# A nanobody against an enterococcal glucose transporter subunit

The target was PTS glucose transporter subunit IIA from Enterococcus: MFGFNRKRETIYMPVDGNVIELKEVSDPVFAQKMMGDGFAIIPTNDPVYSPVNGNVVSIFPTKHAIILKTTNGVDVLIHIGIDTVTLEGEGFDSRIKEGQNVTIGDCLTLVDREYLKMKGKNDTIIIVFPEHDGDIQVEKTGKYPQGEIIGSIK

The starting binder was a nanobody (VHH): QVQLVESGGGLVQAGGSLRLSCAASGSISRVYIMGWYRQAPGKQRELVAAINNKGITAYADSVKGRFTISRDNAKNTVYLQMNSLKPGDTAVYYCNLPQILRGRWYEYWGQGTQVTVSS

Predicted complex (target, then binder):
């Protein structure tokens, strides 16, 4: 008896913004799904919240990217901006620590989008699932507020 | 720890070809990207081509149709076949391996190999 594991995990909107498909991201590494399937968001505000329930596995030294692990063990890469590694941490105010449990309403980082714009950096938030062999279902593209259900991990 | 060993650079006339190799050794995750960046004098390092653990490739627009990246999984080695070389391709070419190992991001770089294209 048993089961399955077809239990889905819900993906929530991490920021106010506009959901786009990965193929629309300008960086070919992400657009060609080299780091896995997923989606991206053109944000309209600065705080970025957890899109899943789970825990923080790592925060990149330059703070532009975060790896979470969902409750079911799925790794999630959250990459903020394009070429933002070169900012060397400026513009990112991390609100989390490695090992910390997170839920949907927990702020991960404050992104100074005006600073990124001043430095000529794209602020698109990219969310991909590098090791996941199942499906990532995104309901549809379009505008959604933070906290909205936008998809699921199969 | 990962080590990357590049080879295959050199001097070549415009219109010619070179093949670069990058062999990786050490702790390599099943989630990785291997590829080539280049840096010309006075310019920033830029992506040339990359290939991931599943064989998905990406190329800079300036090299599409002329360069081909491929891999040999048995040797953990990637190759960059560079055809129809132009003087503008002159640069130091660096092998690169970003990976996620046990949930953490690691990024490794080779020492670089010079490619010089004479007109």
């Amino acid at each position: 008896m048993f089961g399955f594991n077809r239990k889905r995990e819900t993906i929530y909107m991490p920021v106010d913004g506009n959901v786009i498909e990965l193929k629309e991201v300008s960086d070919p590494v992400f657009a060609q799904k080299m780091m896995g399937d997923g989606f991206a968001i053109i944000p309209t505000n600065d705080p970025v919240y957890s899109p899943v329930n789970g825990n923080v596995v790592s925060i990149f030294p330059t703070k532009h990217a975060i790896i979470l692990k969902t409750t079911n063990g799925v790794d999630v890469l959250i990459h903020i901006g394009i070429d933002t590694v070169t900012l060397e941490g400026e513009g990112f105010d991390s609100r989390i620590k490695e090992g910390q449990n997170v839920t949907i309403g927990d702020c991960l980082t404050l992104v100074d989008r005006e600073y990124l714009k001043m430095k000529g950096k794209n602020d698109t938030i990219i969310i991909v699932f590098p090791e996941h062999d199942g499906d990532i279902q995104v309901e549809k593209t379009g505008k959604y507020p933070q906290g909205e259900i936008i998809g699921s991990i199969k | 720890q990962v080590q990357l060993v590049e080879s295959g650079g050199g001097l070549v006339q415009a219109g010619g070809s070179l093949r670069l190799s990058c062999a990786a050794s050490g702790s390599i995750s099943r989630v990785y990207i291997m590829g080539w960046y280049r840096q010309a004098p006075g310019k920033q390092r830029e992506l040339v081509a990359a290939i991931n653990n599943k064989g998905i490739t990406a190329y800079a627009d300036s090299v599409k149709g002329r360069f081909t990246i491929s891999r040999d999984n048995a040797k953990n080695t990637v190759y960059l076949q560079m055809n129809s070389l132009k003087p503008g391709d002159t640069a130091v070419y660096y092998c690169n391996l970003p990976q996620i190992l046990r949930g953490r991001w690691y990024e490794y770089w080779g020492q670089g190999t010079q490619v010089t294209v004479s007109s």

Residues are numbered sequentially along each chain, without an antibody numbering scheme. All structures here were computed, and every outcome is a prediction from a modeled interface, not a measurement.

The site was largely hydrophobic. The binder's CDR1 and CDR2 gathered around the target's M34, while CDR3 lay across the target's M35, F60, I67 and P130. At the edges, binder R30 and R104 formed salt bridges with target E131 and E98, respectively. Each variant was built on, and compared with, the best design so far, called the template.

## The CDR loops around the target's methionines

When the binder underwent W105F, its complex was predicted to form about as readily, so the template stayed. In CDR3, tryptophan had rested against the target's M35 and F60, whereas phenylalanine kept only F60. Binder R30 also lost its salt bridge. A smaller aromatic ring apparently sufficed, and those lost contacts may have contributed little.

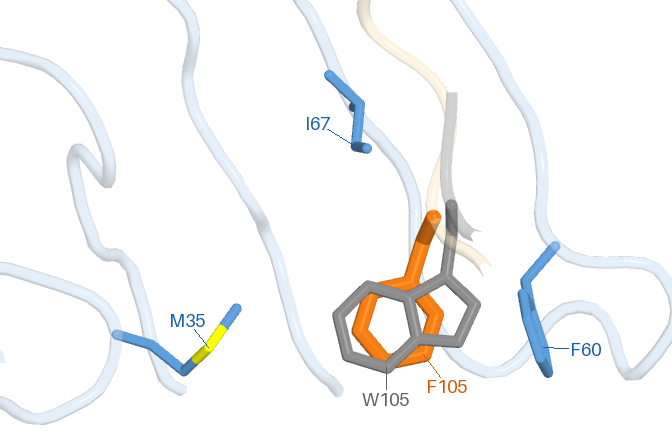
W105F is shown beside target M35, F60 and I67, with the old side chain gray, the new one orange and target residues blue. Throughout, dashed lines are the polar contacts of just the one model drawn; the text goes by what most predictions agree on, which may be fewer bonds.

The I56P variant engaged the target less strongly than the template in the model. This CDR2 isoleucine had leaned on the target's Q32, but proline only grazed Q32 and M34. Binder A50 lost its contact with target M34, although binder R30 gained a hydrogen bond to the backbone of target E131. Proline's short reach and constrained backbone may have unsettled the loop.

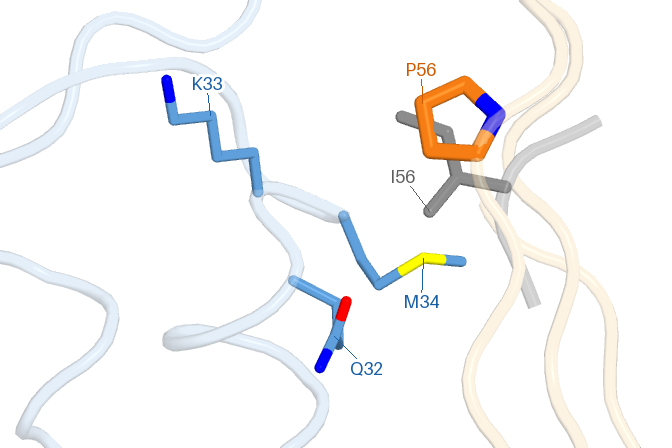
I56P is shown near target Q32, K33 and M34.

With I33L/A58V in place, the binder was predicted to bind more loosely. In CDR1, L33 kept the target's M34 but lost M35. In CDR2, V58 added target M34 to alanine's contact with P28. Elsewhere, binder Y32 replaced V31 against target E131 and W105 reached target I67, but binder A50 left M34 and G103 lost its backbone hydrogen bond to target S58. The changed shapes may have shifted the binder's seating, though neither mutation could be blamed individually.

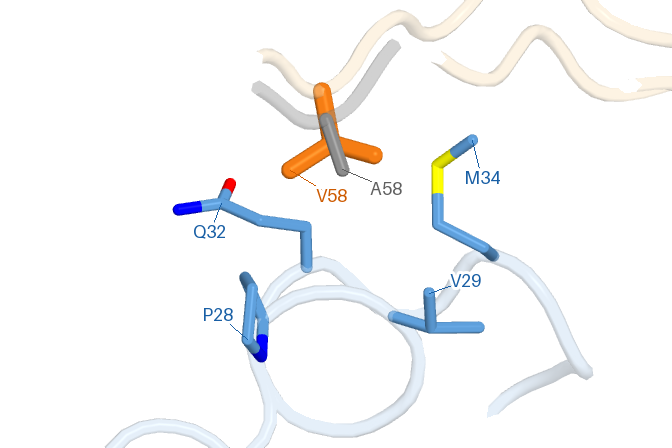
A58V is shown with target P28, V29, Q32 and M34.

After T57S/I100V, the complex was expected to form less readily. Binder position 57, in CDR2, made only glancing contact with either side chain. In CDR3, I100 had nestled among the target's M35, I67 and P130, while the shorter valine retained only P130. That lost packing may have mattered in this setting, but the pair did not isolate it.

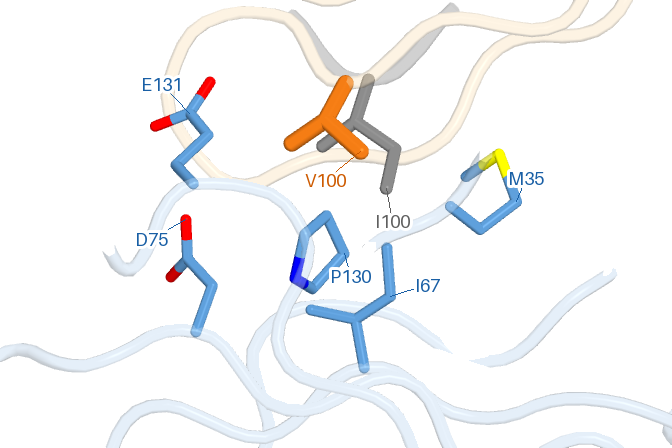
I100V is shown among target M35, I67, D75, P130 and E131.

## CDR3 and its neighbors on the hydrophobic face

The I100H/W105Y variant was predicted to engage the target far less strongly than the template. Both original residues had covered hydrophobic surface around the target's M35. The variant could not be placed reliably, so its contacts offered no explanation. A polar histidine ring might suit the greasy spot at binder position 100 poorly, but that was only a chemical guess.

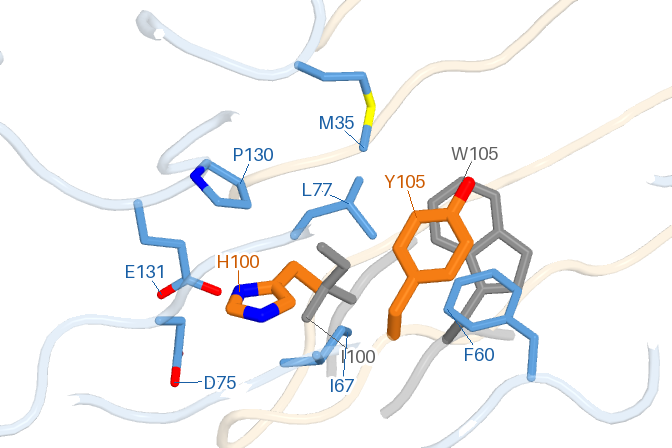
W105Y and I100H are shown with target M35, F60, I67, D75, L77, P130 and E131.

Once I33V/W105Y was introduced, the binder bound more tightly in the model, and this variant became the template. Binder V33 kept the target's M34 and M35 and added V29. Binder Y105 gave up M35 but spread across the target's F60, A65, I67 and L77, a nonpolar strand-and-loop surface plausibly suited to a flat ring.

The binder's framework joined in too: Y37 hydrogen-bonded to target D27, and Q44 to target K121 and the backbone of K119, although G103 lost its backbone bond. The broader interface probably explained the gain, which belonged to the pair. Tyrosine's presence here also cast more suspicion on histidine in the preceding variant.

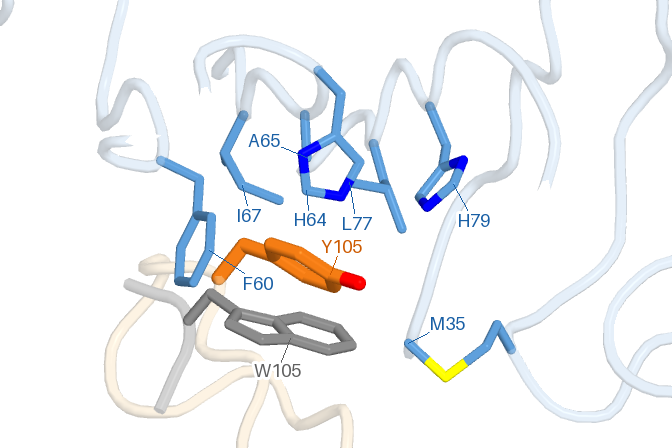
W105Y is shown with target M35, F60, H64, A65, I67, L77 and H79.

When the new template underwent R102D/Y105W, the complex was predicted to form far less readily. Binder R102 had made no consistent contact, and aspartate merely brushed the target's V57. Tryptophan regained target M35 and kept F60 and L77, but lost A65 and I67. The framework hydrogen bonds from Y37 and Q44 disappeared. The larger ring may have displaced the binder, and the charge reversal may have been unwelcome near the target's acidic residues; their effects were not separated.

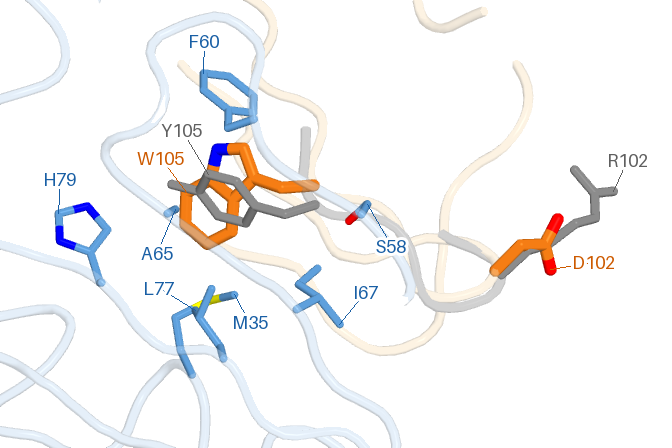
Y105W and R102D are shown with target M35, S58, F60, A65, I67, L77 and H79.

The A58G variant showed weaker predicted engagement than the template. Alanine's methyl group had sat against the target's P28 and M34, which glycine only skimmed. Binder I56 picked up M34, but framework L47 lost target V29. Removing the methyl probably left a small gap and a more flexible backbone.

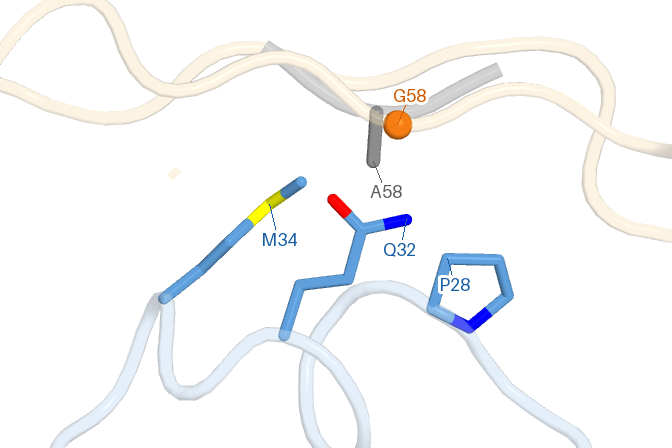
A58G is shown beside target P28, Q32 and M34.

With Y105L, the binder was expected to hold the target more loosely. Leucine kept the target's F60 but not A65, I67 or L77, and the Y37 and Q44 hydrogen bonds vanished again. This single mutation suggested that hydrophobicity alone was insufficient, and that tyrosine's shape helped seat the distant framework.

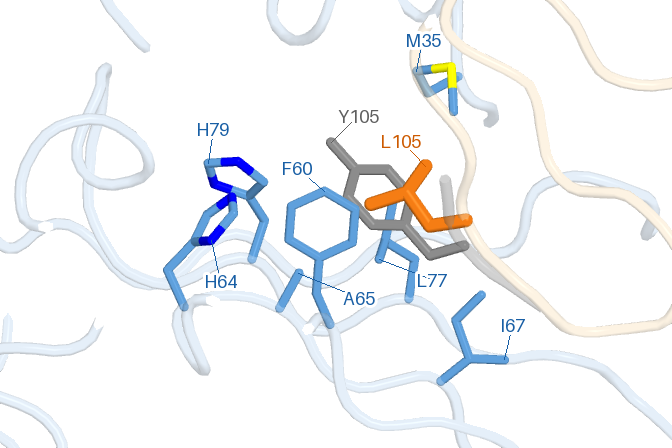
Y105L is shown with target M35, F60, H64, A65, I67, L77 and H79.

Following T57S/I100A, the modeled complex formed far less readily. Binder S57 grazed the target's Q32 and M34 much as threonine had. Alanine at position 100 kept target P130 but lost M35 and I67, and a new contact between binder P98 and target M35 did not make up the difference. An underfilled hydrophobic spot was the likelier cause, though both mutations were present.

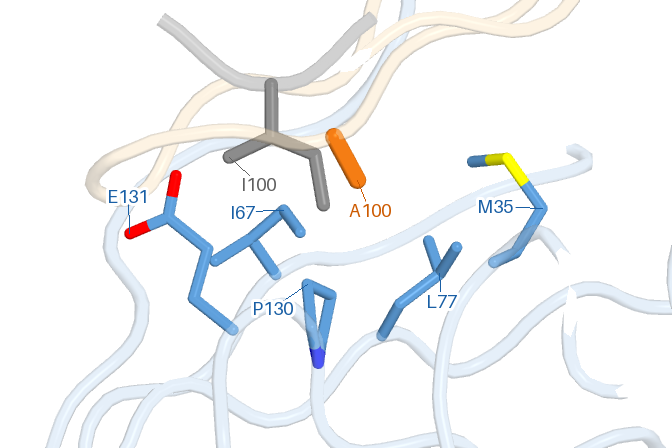
I100A is shown among target M35, I67, L77, P130 and E131.

## The polar rim of CDR3

The E107K variant was predicted to engage the target far less strongly than the template. The binder's glutamate had lain against the target's F60 and V85 and hydrogen-bonded to H64. With lysine, no dependable arrangement of the complex emerged. Exchanging a hydrogen-bond acceptor for a positively charged donor plausibly spoiled the pairing with histidine, but no new contacts could confirm this.

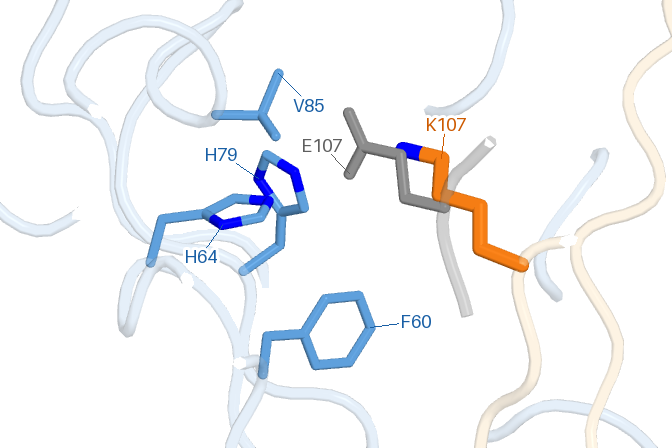
E107K is shown near target F60, H64, H79 and V85.

Once G103S was made, predicted binding tightened, and the variant became the template. Glycine had only hovered near the target's V57, S58, I67 and D75. Serine formed hydrogen bonds with target K69 and D75. A hydroxyl can both accept and donate, which probably made it a good partner for these oppositely charged strand residues.

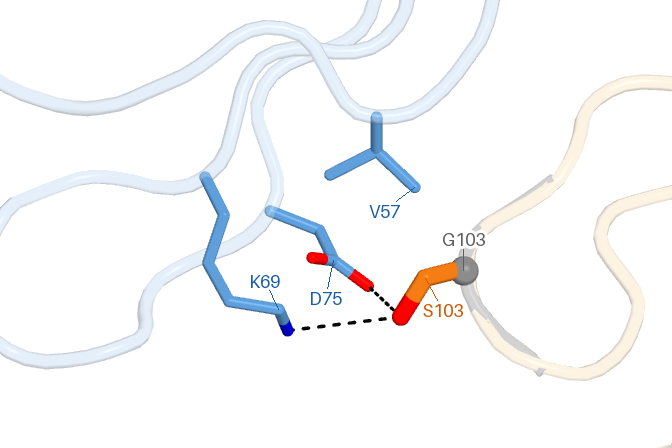
G103S is shown with target V57, K69 and D75.

## CDR2 and the hydrophobic contacts of CDR3

When the binder underwent T57S alone, its complex was predicted to form about as readily, and the template was kept. Both side chains just skirted the target's Q32 and M34. Threonine's methyl group thus seemed dispensable, pointing to position 100 in the earlier T57S pairs, although those had used different templates.

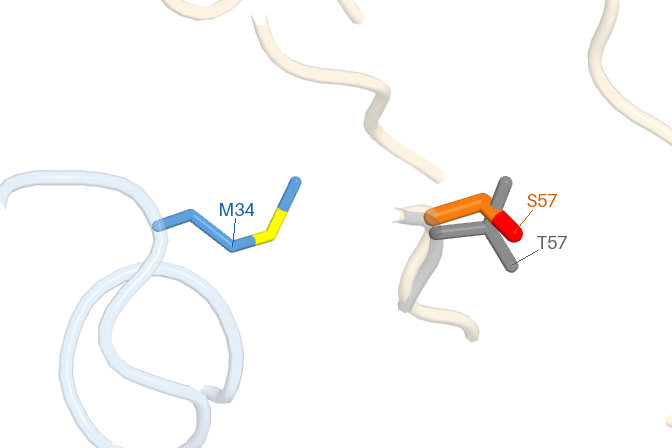
T57S is shown near target M34.

The T57I/I100V variant engaged the target more strongly than the template in the model, and replaced it. Binder I57 only brushed the target's Q32. Binder V100 kept target I67 and P130 while giving up M35 and L77, so the contacts did not explain the gain. Valine had fared worse alongside T57S on the starting design, where it missed I67. Its effect may therefore have depended on the surrounding residues, or I57 may have supplied the benefit.

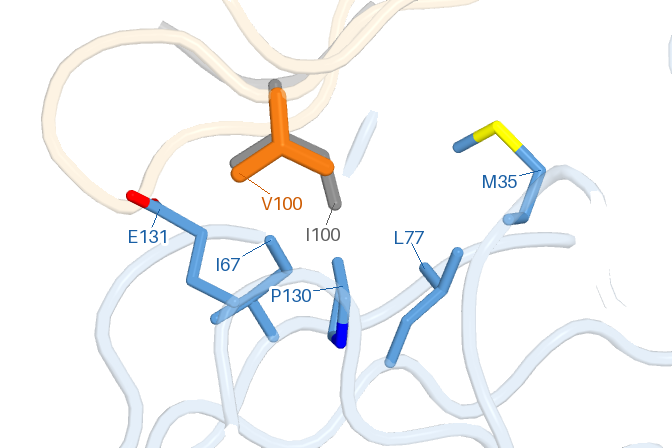
I100V is shown with target M35, I67, L77, P130 and E131.

With N52L installed, the binder was predicted to bind more loosely. This CDR2 asparagine had both rested against the target's M34 and hydrogen-bonded to its backbone. Leucine, whose side chain cannot form that bond, scarcely reached M34. Binder V31 also lost target E131, V33 lost target M35, and framework R45 lost a salt bridge with target D83. The amide probably acted as an anchor for contacts well beyond its own.

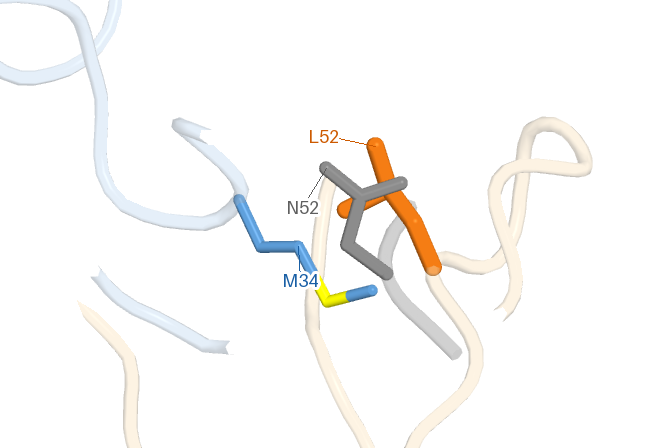
N52L is shown beside target M34.

After Y105I/Y106Q, the complex was expected to form far less readily. Binder I105 retained the target's F60, I67 and L77, but lost A65 and the backbone hydrogen bond that Y105 had been making to target S58. Binder Y106 had grazed F60, while glutamine made no lasting contact. Framework Y37 lost its bond to target D27, and Q44 lost its hold on target G120 and the K119 backbone. This echoed the other replacements of Y105, although Y106Q may have contributed.

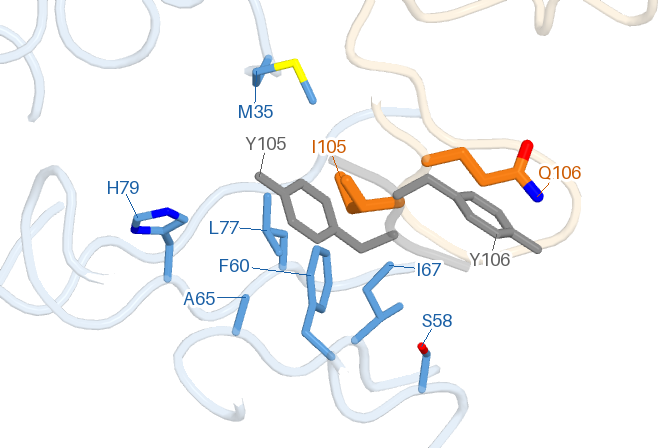
Y105I and Y106Q are shown with target M35, S58, F60, A65, I67, L77 and H79.

## The interface as a whole

The best design carried I33V/T57I/I100V/G103S/W105Y. It was predicted to bind far better than the starting nanobody, with a confidently modeled interface.

Its sequence was: QVQLVESGGGLVQAGGSLRLSCAASGSISRVYVMGWYRQAPGKQRELVAAINNKGIIAYADSVKGRFTISRDNAKNTVYLQMNSLKPGDTAVYYCNLPQVLRSRYYEYWGQGTQVTVSS

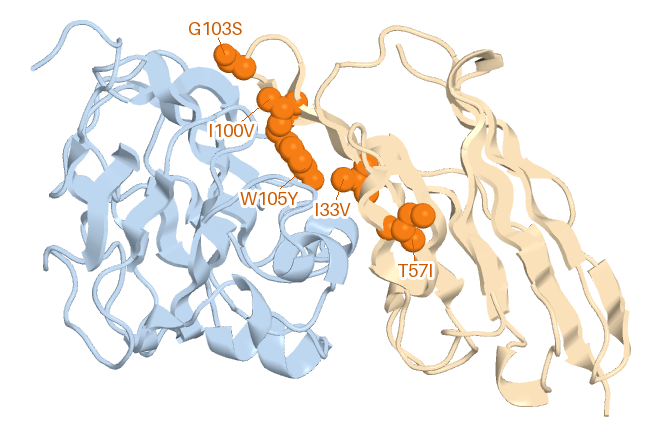
The final complex is shown with the target pale blue, the binder pale orange and side chains that differ from the start as orange spheres.

The predictions favored a binder that covered the target's hydrophobic face and secured its polar edges. Tyrosine at binder position 105 suited the target's F60, A65, I67 and L77, while position 100 favored a branched aliphatic residue, isoleucine or valine depending on context, against target I67 and P130. Around the target's M34, they favored valine at binder position 33 (adopted together with Y105), the N52 amide, and retaining I56 and A58. Position 57 made little contact and appeared tolerant.

At the rim, the models favored a small hydroxyl at binder position 103 for target K69 and D75, and glutamate at 107 for target H64. The best complex also paired binder R104 with target E98, and framework Y37, Q44 and R45 with target D27, K119/K121 and D83, respectively, though none of these binder residues was mutated.

The predictions argued against lysine at binder position 107, leucine at 52 or 105, proline at 56 and glycine at 58. With less certainty, because they appeared only in pairs, they also disfavored alanine or histidine at 100, aspartate at 102, and the combinations I33L/A58V and Y105I/Y106Q.